# A nanobody against glutaredoxin 3

The surface covered by this nanobody lay on glutaredoxin 3 from Eubacterium, where strands, loops and neighbouring helices presented a mixture of charged and hydrophobic side chains. All structures and effects on binding were computed with a model rather than measured.

Target sequence: MQNRKITLYTWPHCPFCISAKRLLKARGLQYEDYNILGKSAEKEDLIAKTGQTTVPYIFFDDELIGGYSELAALDDSGKLAEIFGK

Starting binder: QVQLQESGGGLVQAGGSLRLSCAASGHTSSIKAVGWFRQAPGKEREFVGAIRMLTGVTSYADSVKDRFTISRDNAKNTVYLEMNNLKPEDTAVYYCAARTGSFRDLRGLELYSYWGQGTQVTVSS

This is the structural model for those sequences.
Amino acid sequence: MQNRKITLYTWPHCPFCISAKRLLKARGLQYEDYNILGKSAEKEDLIAKTGQTTVPYIFFDDELIGGYSELAALDDSGKLAEIFGK
Amino acid sequence: QVQLQESGGGLVQAGGSLRLSCAASGHTSSIKAVGWFRQAPGKEREFVGAIRMLTGVTSYADSVKDRFTISRDNAKNTVYLEMNNLKPEDTAVYYCAARTGSFRDLRGLELYSYWGQGTQVTVSS
């Protein structure tokens, strides 16, 4: 059972969004993916709440991790495995 | 509400080490990040480093990178600042701060809603 909920806000053909999903799948991590392409009100709300202007938005529970670069850094350092008990 | 109390400051010789503690009380489960800031006399308060409470990810100012380490003890609701190889320019009042928002940036003072009273660190030559 996964101990943290992972949520992505993405655009379907964004390369970093694809890379984030690929990384999560490779680590056996479950996630919810919300396509926000063309949903400017939702994008504006995310910007206001996080200060991040680019997709993907990656959350563990209610905490913003950032985008693909931040997720990859957690993976490279072993912290992603530590957080999820892998 | 969240309350923060720093401790562990003091006088230390250059090259020495010191560990500061930031004890949190109150509604501590709402804290998303704890930051350390410092202020030397006549200067503006500046970012030292911060830790994200969920992930343990840390960020540091360039001036303290590789000399300072931030860690946490979630059981004690305490965040630590371990300062090594201290220099006279590290002399300042050190503050811990906490925030409940999930902002990407950890460096902005305006993002922190709760502040301790500060603890003096003095590094002699």

Residues were numbered sequentially along each chain, without an antibody numbering scheme. Every mutation was in the binder, and each mutant was compared with its parent, the best design up to that point.

## 1. L54I

In CDR2, L54 rested against target R4, F60 and E63. The L54I mutant was expected to bind more weakly than the parent and was set aside. It could not be placed reliably on the target, perhaps because branching closer to the backbone disturbed the fit.

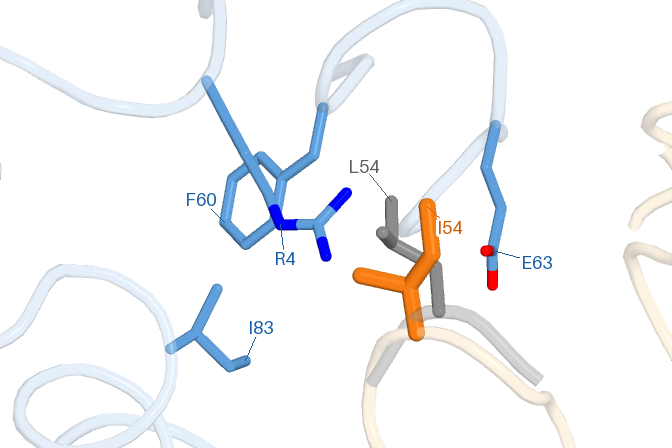
L54I near target R4, F60, E63 and I83, with the old side chain gray, the new one orange and target residues blue. Here and below, any dashes link polar atoms that lie close in one sampled model; a bond that most other predictions lack is treated as absent in the text.

## 2. L54R

L54R replaced the same leucine, beside target R4, F60 and E63, with a long cation. The modelled complex was likely much looser, and the parent stayed. No dependable pose emerged. Arginine might have paired with target E63, but a charge beside target R4 and F60 was plausibly unwelcome.

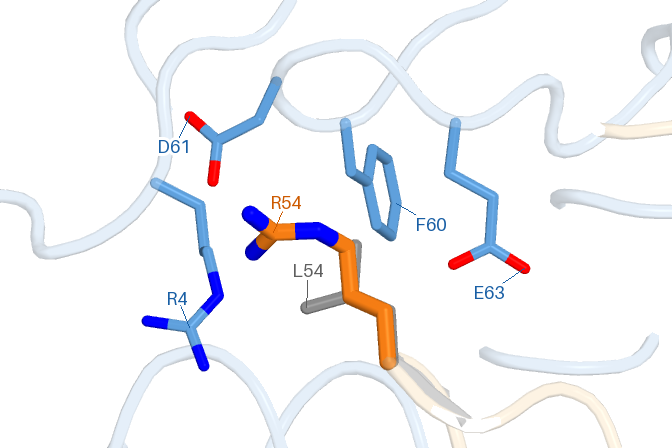
L54R laid onto the earlier pose, with target R4, F60, D61 and E63.

## 3. K32L+L54I+S102A

K32 in CDR1 formed a salt bridge with target D62, and L54 met target R4, F60 and E63. S102 in CDR3 hydrogen-bonded to the target's D62 backbone and touched its E63. The triple mutant probably bound more strongly, according to the model, and became the parent.

L32 now lay against target D62 and E63, while A102 only grazed the surface. I54 kept the leucine's neighbours and made a backbone hydrogen bond to target E63. Binder T55 also bonded to target E63 and reached target F60, and binder R52 touched target E63. A better-seated CDR2 may have outweighed the lost polar contacts. Since L54I alone had been unfavorable, the gain apparently depended on one or both accompanying mutations.

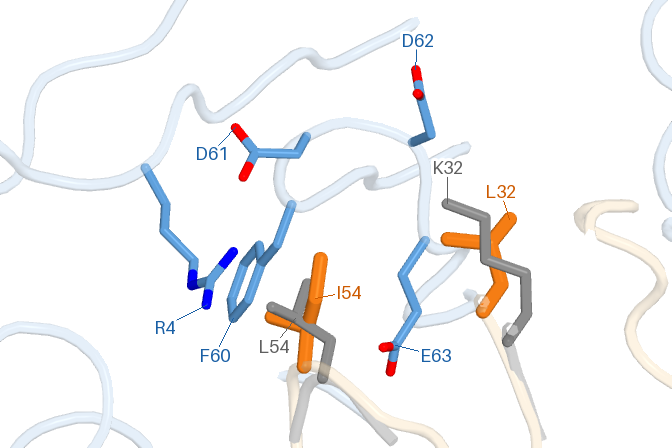
L54I and K32L with target R4, F60, D61, D62 and E63.

## 4. T55G

T55 in CDR2 touched target F60, L74 and I83 and hydrogen-bonded to target E63. For T55G, the model expected binding to fall sharply, and the parent was kept. The mutant's position was uncertain. Threonine offers both a methyl group for hydrophobic neighbours and a hydroxyl for an acid; glycine removed both and may have loosened the loop.

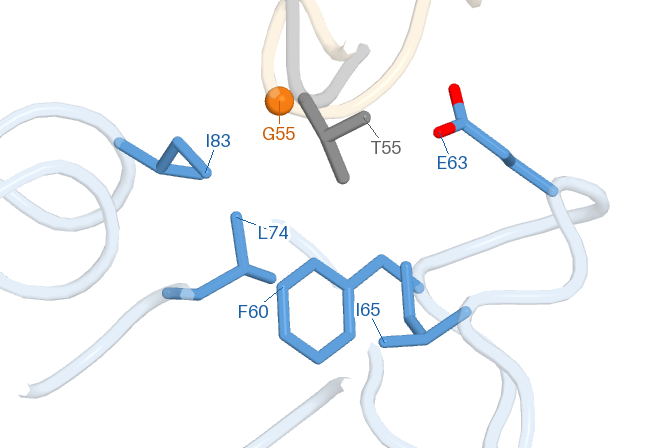
T55G laid onto the earlier pose, with target F60, E63, L74 and I83.

## 5. L32N+A102I

L32 lay against target D62 and E63, and A102 brushed target K49, T50, F59, D62 and L64. Carrying L32N+A102I, the design was predicted to be a far weaker binder and was dropped. No reliable arrangement was found. Lost hydrophobic contact at binder position 32 or crowding at 102 could have been responsible.

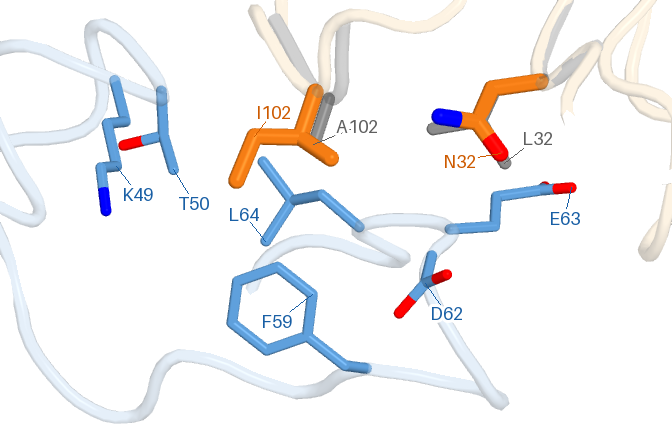
A102I and L32N with target K49, T50, F59, D62, E63 and L64.

## 6. L32T+R52H

L32 and the CDR2 residue R52 both touched target E63, and L32 also met target D62. Adding L32T+R52H was expected to make binding much weaker, so the parent remained. The model could not settle on a pose. Both replacements were shorter and may have fallen short of the target.

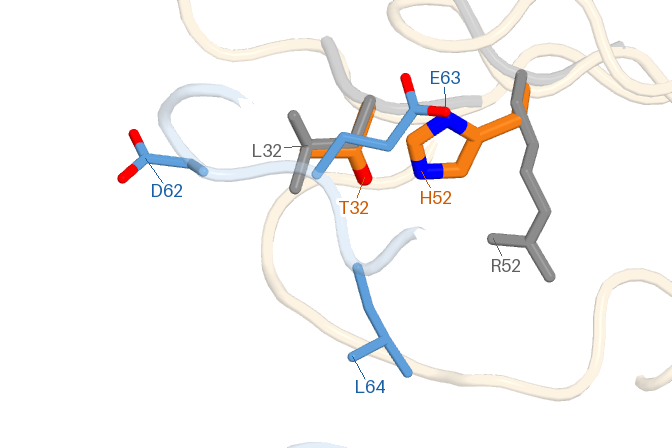
R52H and L32T laid onto the earlier pose, with target D62, E63 and L64.

## 7. R52N

Here R52, the neighbour of target E63, was changed alone. One would have expected the R52N mutant to bind far more weakly, and it was discarded. Its placement was unreliable. Asparagine is short and neutral, which suggested that reach, positive charge or both mattered beside this acid.

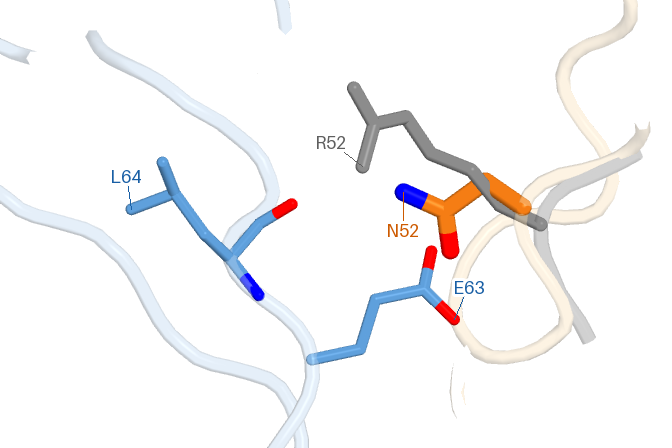
R52N laid onto the earlier pose, with target E63 and L64.

## 8. L32I+F103K

L32 touched target D62 and E63, while F103 in CDR3 lay against target K49 and T50 and the adjoining G51. The modelled complex with L32I+F103K was likely about as tight as before, and the parent was retained.

I32 kept the leucine's contacts, and binder A102 moved against target K49. K103 touched target K49 and T50 and hydrogen-bonded to the target's A48 backbone. Both substitutions seemed tolerable, although opposing effects could have cancelled.

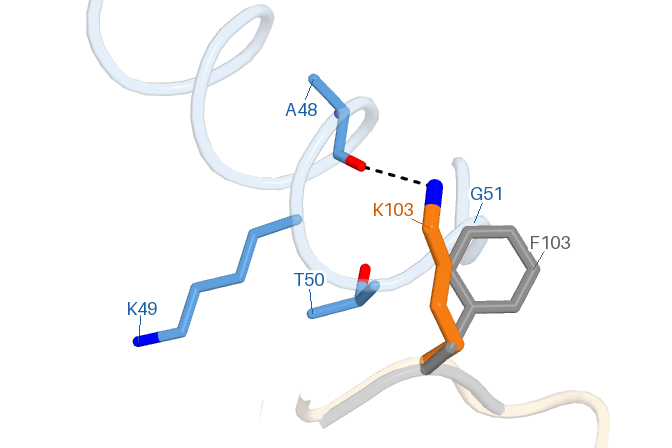
F103K with target A48, K49, T50 and G51.

## 9. R52K

R52K exchanged the arginine resting on target E63 for lysine. The mutant probably bound more strongly in the model and became the parent.

K52 still touched target E63 and added a hydrogen bond to the target's L64 backbone. The neighbouring binder M53 gained a backbone hydrogen bond to target E63. Lysine preserved the charge and most of the reach, and its smaller tip presumably fitted better against the strand.

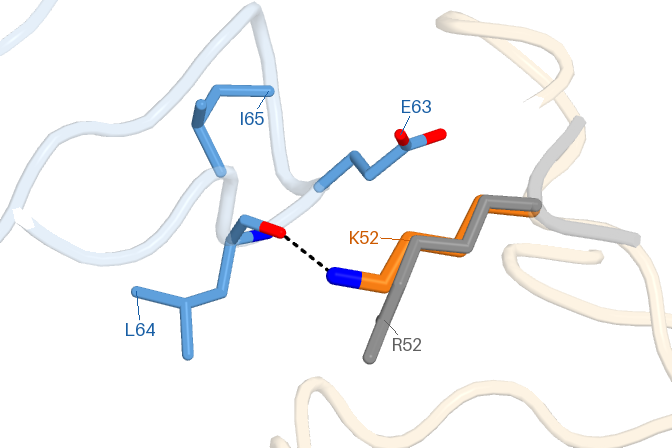
R52K with target E63, L64 and I65.

## 10. L32R+K52R+I54G

L32 touched target D62 and E63, K52 bonded to the target's L64 backbone, and I54 contacted target R4, F60, D61 and E63. For L32R+K52R+I54G, the model expected binding to drop steeply, and the parent stood. No convincing pose resulted. The mutant reversed a favorable substitution and removed hydrophobic side chains, but the individual costs could not be separated.

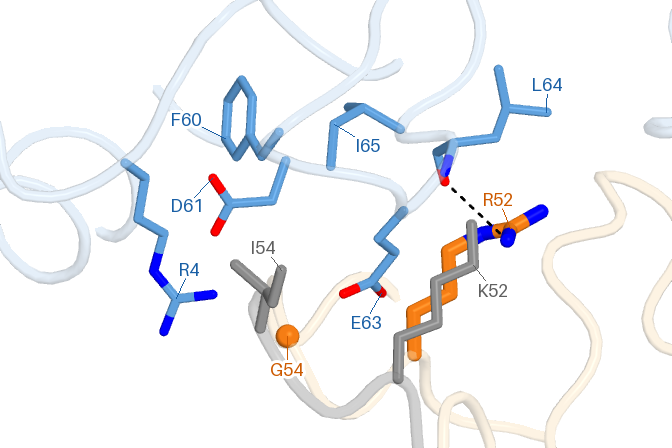
I54G and K52R with target R4, F60, D61, E63 and L64.

## 11. I54R

I54R altered only the isoleucine beside target R4, F60, D61 and E63. The mutant was predicted to be a much weaker binder and was not kept. As with L54R, its placement was uncertain. Arginine had now been unfavorable in both backgrounds, suggesting that this site preferred a compact hydrophobic group despite the nearby acids.

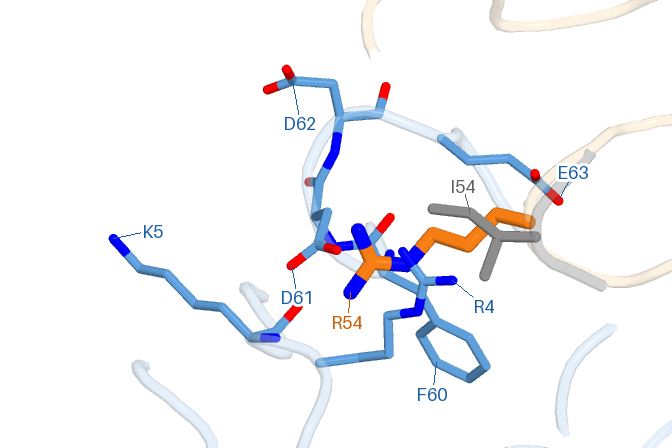
I54R laid onto the earlier pose, with target R4, F60, D61, D62 and E63.

## 12. R99Q+F103R

In CDR3, R99 had no lasting contact with the target, and F103 rested on target K49 and T50. Adding R99Q+F103R was expected to make binding tighter, and this mutant became the parent.

R103 hydrogen-bonded to the backbone of target A48 and K49 and touched target T50, while binder R104 gained contact with target Q52. Arginine suits the exposed carbonyls at a helix end, and may engage them more fully than lysine. Q99 stayed off the target, but an indirect contribution could not be excluded.

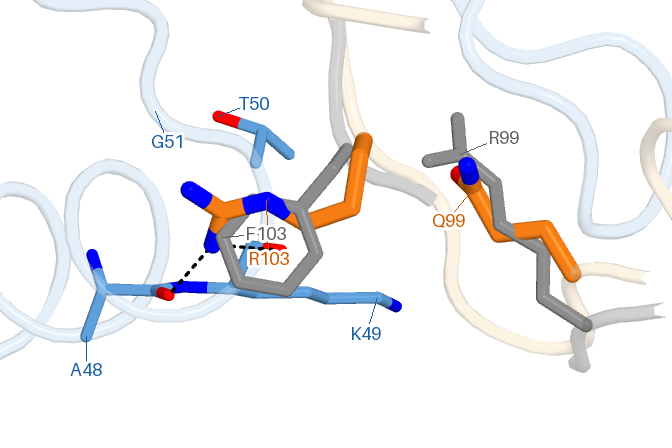
F103R and R99Q, with target A48, K49, T50 and G51.

## 13. L32V+T55I+R103I

L32 met target D62 and E63. T55 bonded to target E63 beside target F60, L74 and I83, and R103 bonded to the target's A48 and K49 backbone. One would have expected this triple mutant to bind far more weakly, and it was abandoned. It had no trustworthy pose. Isoleucine cannot make side-chain hydrogen bonds, a possible cost at either site, and valine shortened binder position 32.

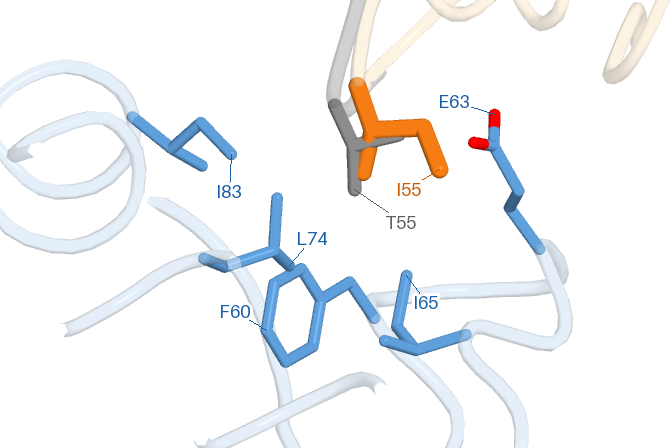
T55I with target F60, E63, I65, L74 and I83.

## 14. L32F

L32F put an aromatic ring where leucine touched target D62 and E63. The modelled complex was likely much looser, so leucine stayed. F32 touched the same residues, and the contacts did not explain the loss. The ring may simply have been too bulky.

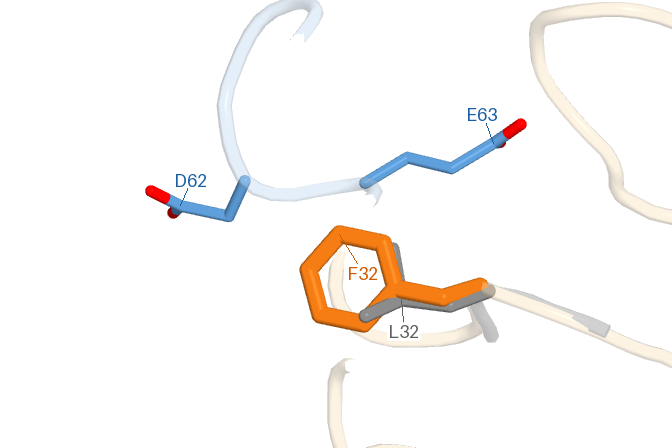
L32F with target D62 and E63.

## 15. A102N+R104D

A102 sat lightly on the target. Nearby in CDR3, R104 formed a salt bridge with target E70, hydrogen-bonded to target Q52, touched target L64 and paired its backbone with that of target T50. The mutant probably bound far less strongly, by the model's estimate, and was dropped.

N102 touched target F59 and bonded to the target's D62 backbone. D104 kept only the backbone link to target T50, and binder R103 lost its bond to target K49. Reversing the charge near target E70 was a plausible cause, though it was not tested alone.

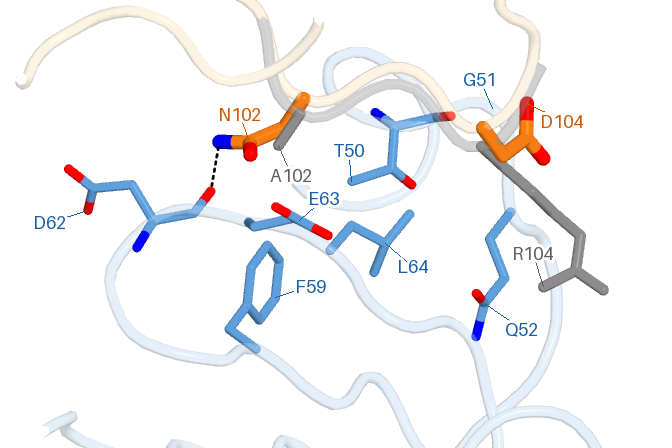
R104D and A102N with target T50, Q52, F59, D62 and L64.

## 16. T55W+A102F

T55 lay among target F60, E63, L74 and I83, while A102 skimmed the surface near target F59 and L64. For T55W+A102F, the model expected a large fall in binding, and the parent remained. The binder could not be positioned with confidence. Either aromatic ring may have been too large for its site.

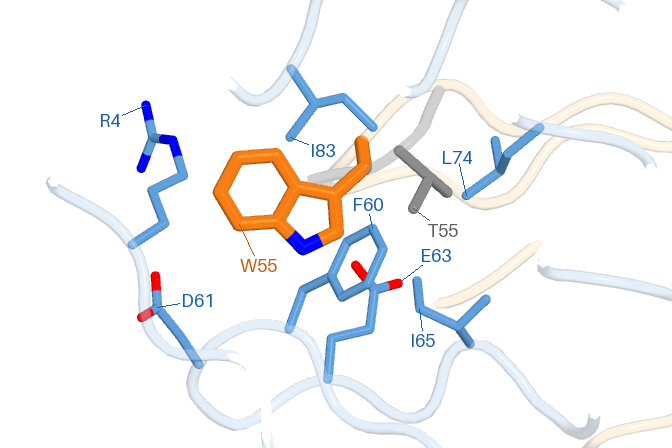
T55W with target F60, E63, I65, L74 and I83.

## 17. G56D+V57A+A102G

In CDR2, G56 made a backbone hydrogen bond to target K79, and V57 brushed target L74 and K79. A102 touched the target only lightly. Carrying all three mutations, the design was predicted to be a much weaker binder and was set aside.

D56 formed a salt bridge with target K79 in place of the backbone bond. A57 had no persistent contact, and G102 still grazed the surface. The new ion pair evidently did not suffice, perhaps because removing one glycine and adding another altered the loops' shapes.

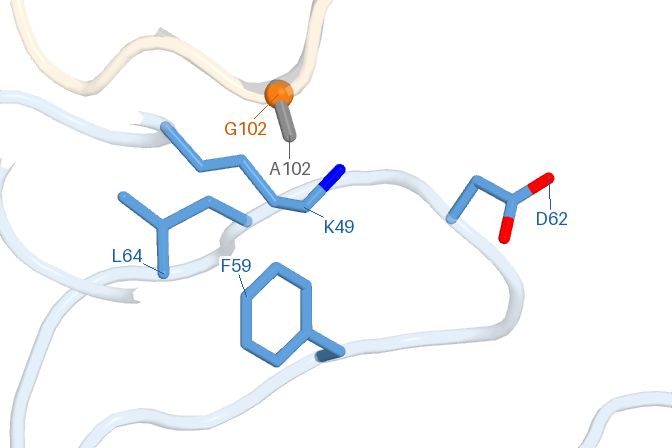
A102G with target K49, F59, D62 and L64.

## 18. K52Y+R103F

K52 bonded to the backbone of target L64, and R103 to that of target A48 and K49. Adding K52Y+R103F was expected to make binding far weaker, and the parent was kept. Y52 still touched target E63, and F103 met target K49 and T50, but those hydrogen bonds were gone. Their loss, along with the positive charges, offered a likely explanation.

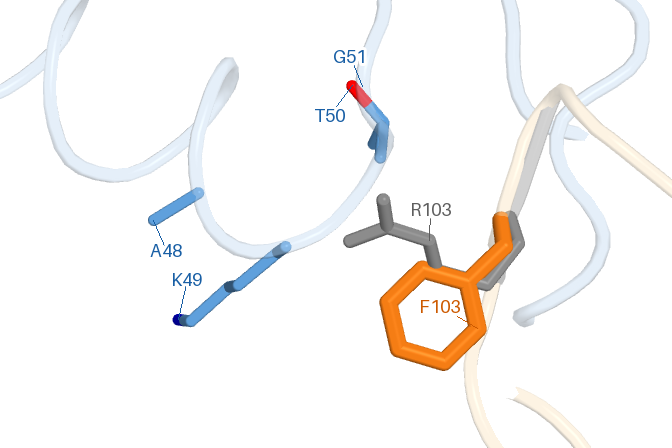
R103F with target A48, K49, T50 and G51.

## The final design

The best design was mutant 12, which carried K32L+R52K+L54I+R99Q+S102A+F103R relative to the start. Its interface was modelled with confidence, and it was predicted to bind far more strongly than the starting binder.

Final binder: QVQLQESGGGLVQAGGSLRLSCAASGHTSSILAVGWFRQAPGKEREFVGAIKMITGVTSYADSVKDRFTISRDNAKNTVYLEMNNLKPEDTAVYYCAAQTGARRDLRGLELYSYWGQGTQVTVSS

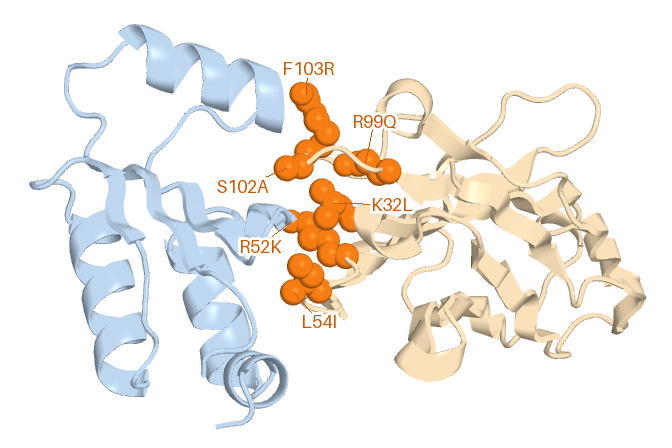
The final complex, with the target pale blue, the binder pale orange and side chains that differ from the start as orange spheres.

## What the predictions favored

The predictions favored a CDR2 seated closely against target E63, with backbone hydrogen bonds from binder positions 53 to 55. They preferred lysine at binder position 52 to reach the target's L64 backbone, a compact hydrophobic residue at 54 beside target F60, and threonine at 55 between target E63 and the hydrophobic patch. In CDR1, leucine or perhaps isoleucine suited position 32.

In CDR3, the favored design had a small alanine at 102, arginine at 103 for the target's A48 and K49 backbone, and arginine at 104 for target Q52 and E70. This evidence came from combined mutations and was less certain.

Single mutations argued against phenylalanine at binder position 32, asparagine at 52, arginine at 54 and glycine at 55. Combinations cautioned against bulk at 55 or 102 and an acid at 104. Overall, the predictions favored close fit and hydrogen bonds to the target's backbone, while a salt bridge alone was no guarantee of improvement.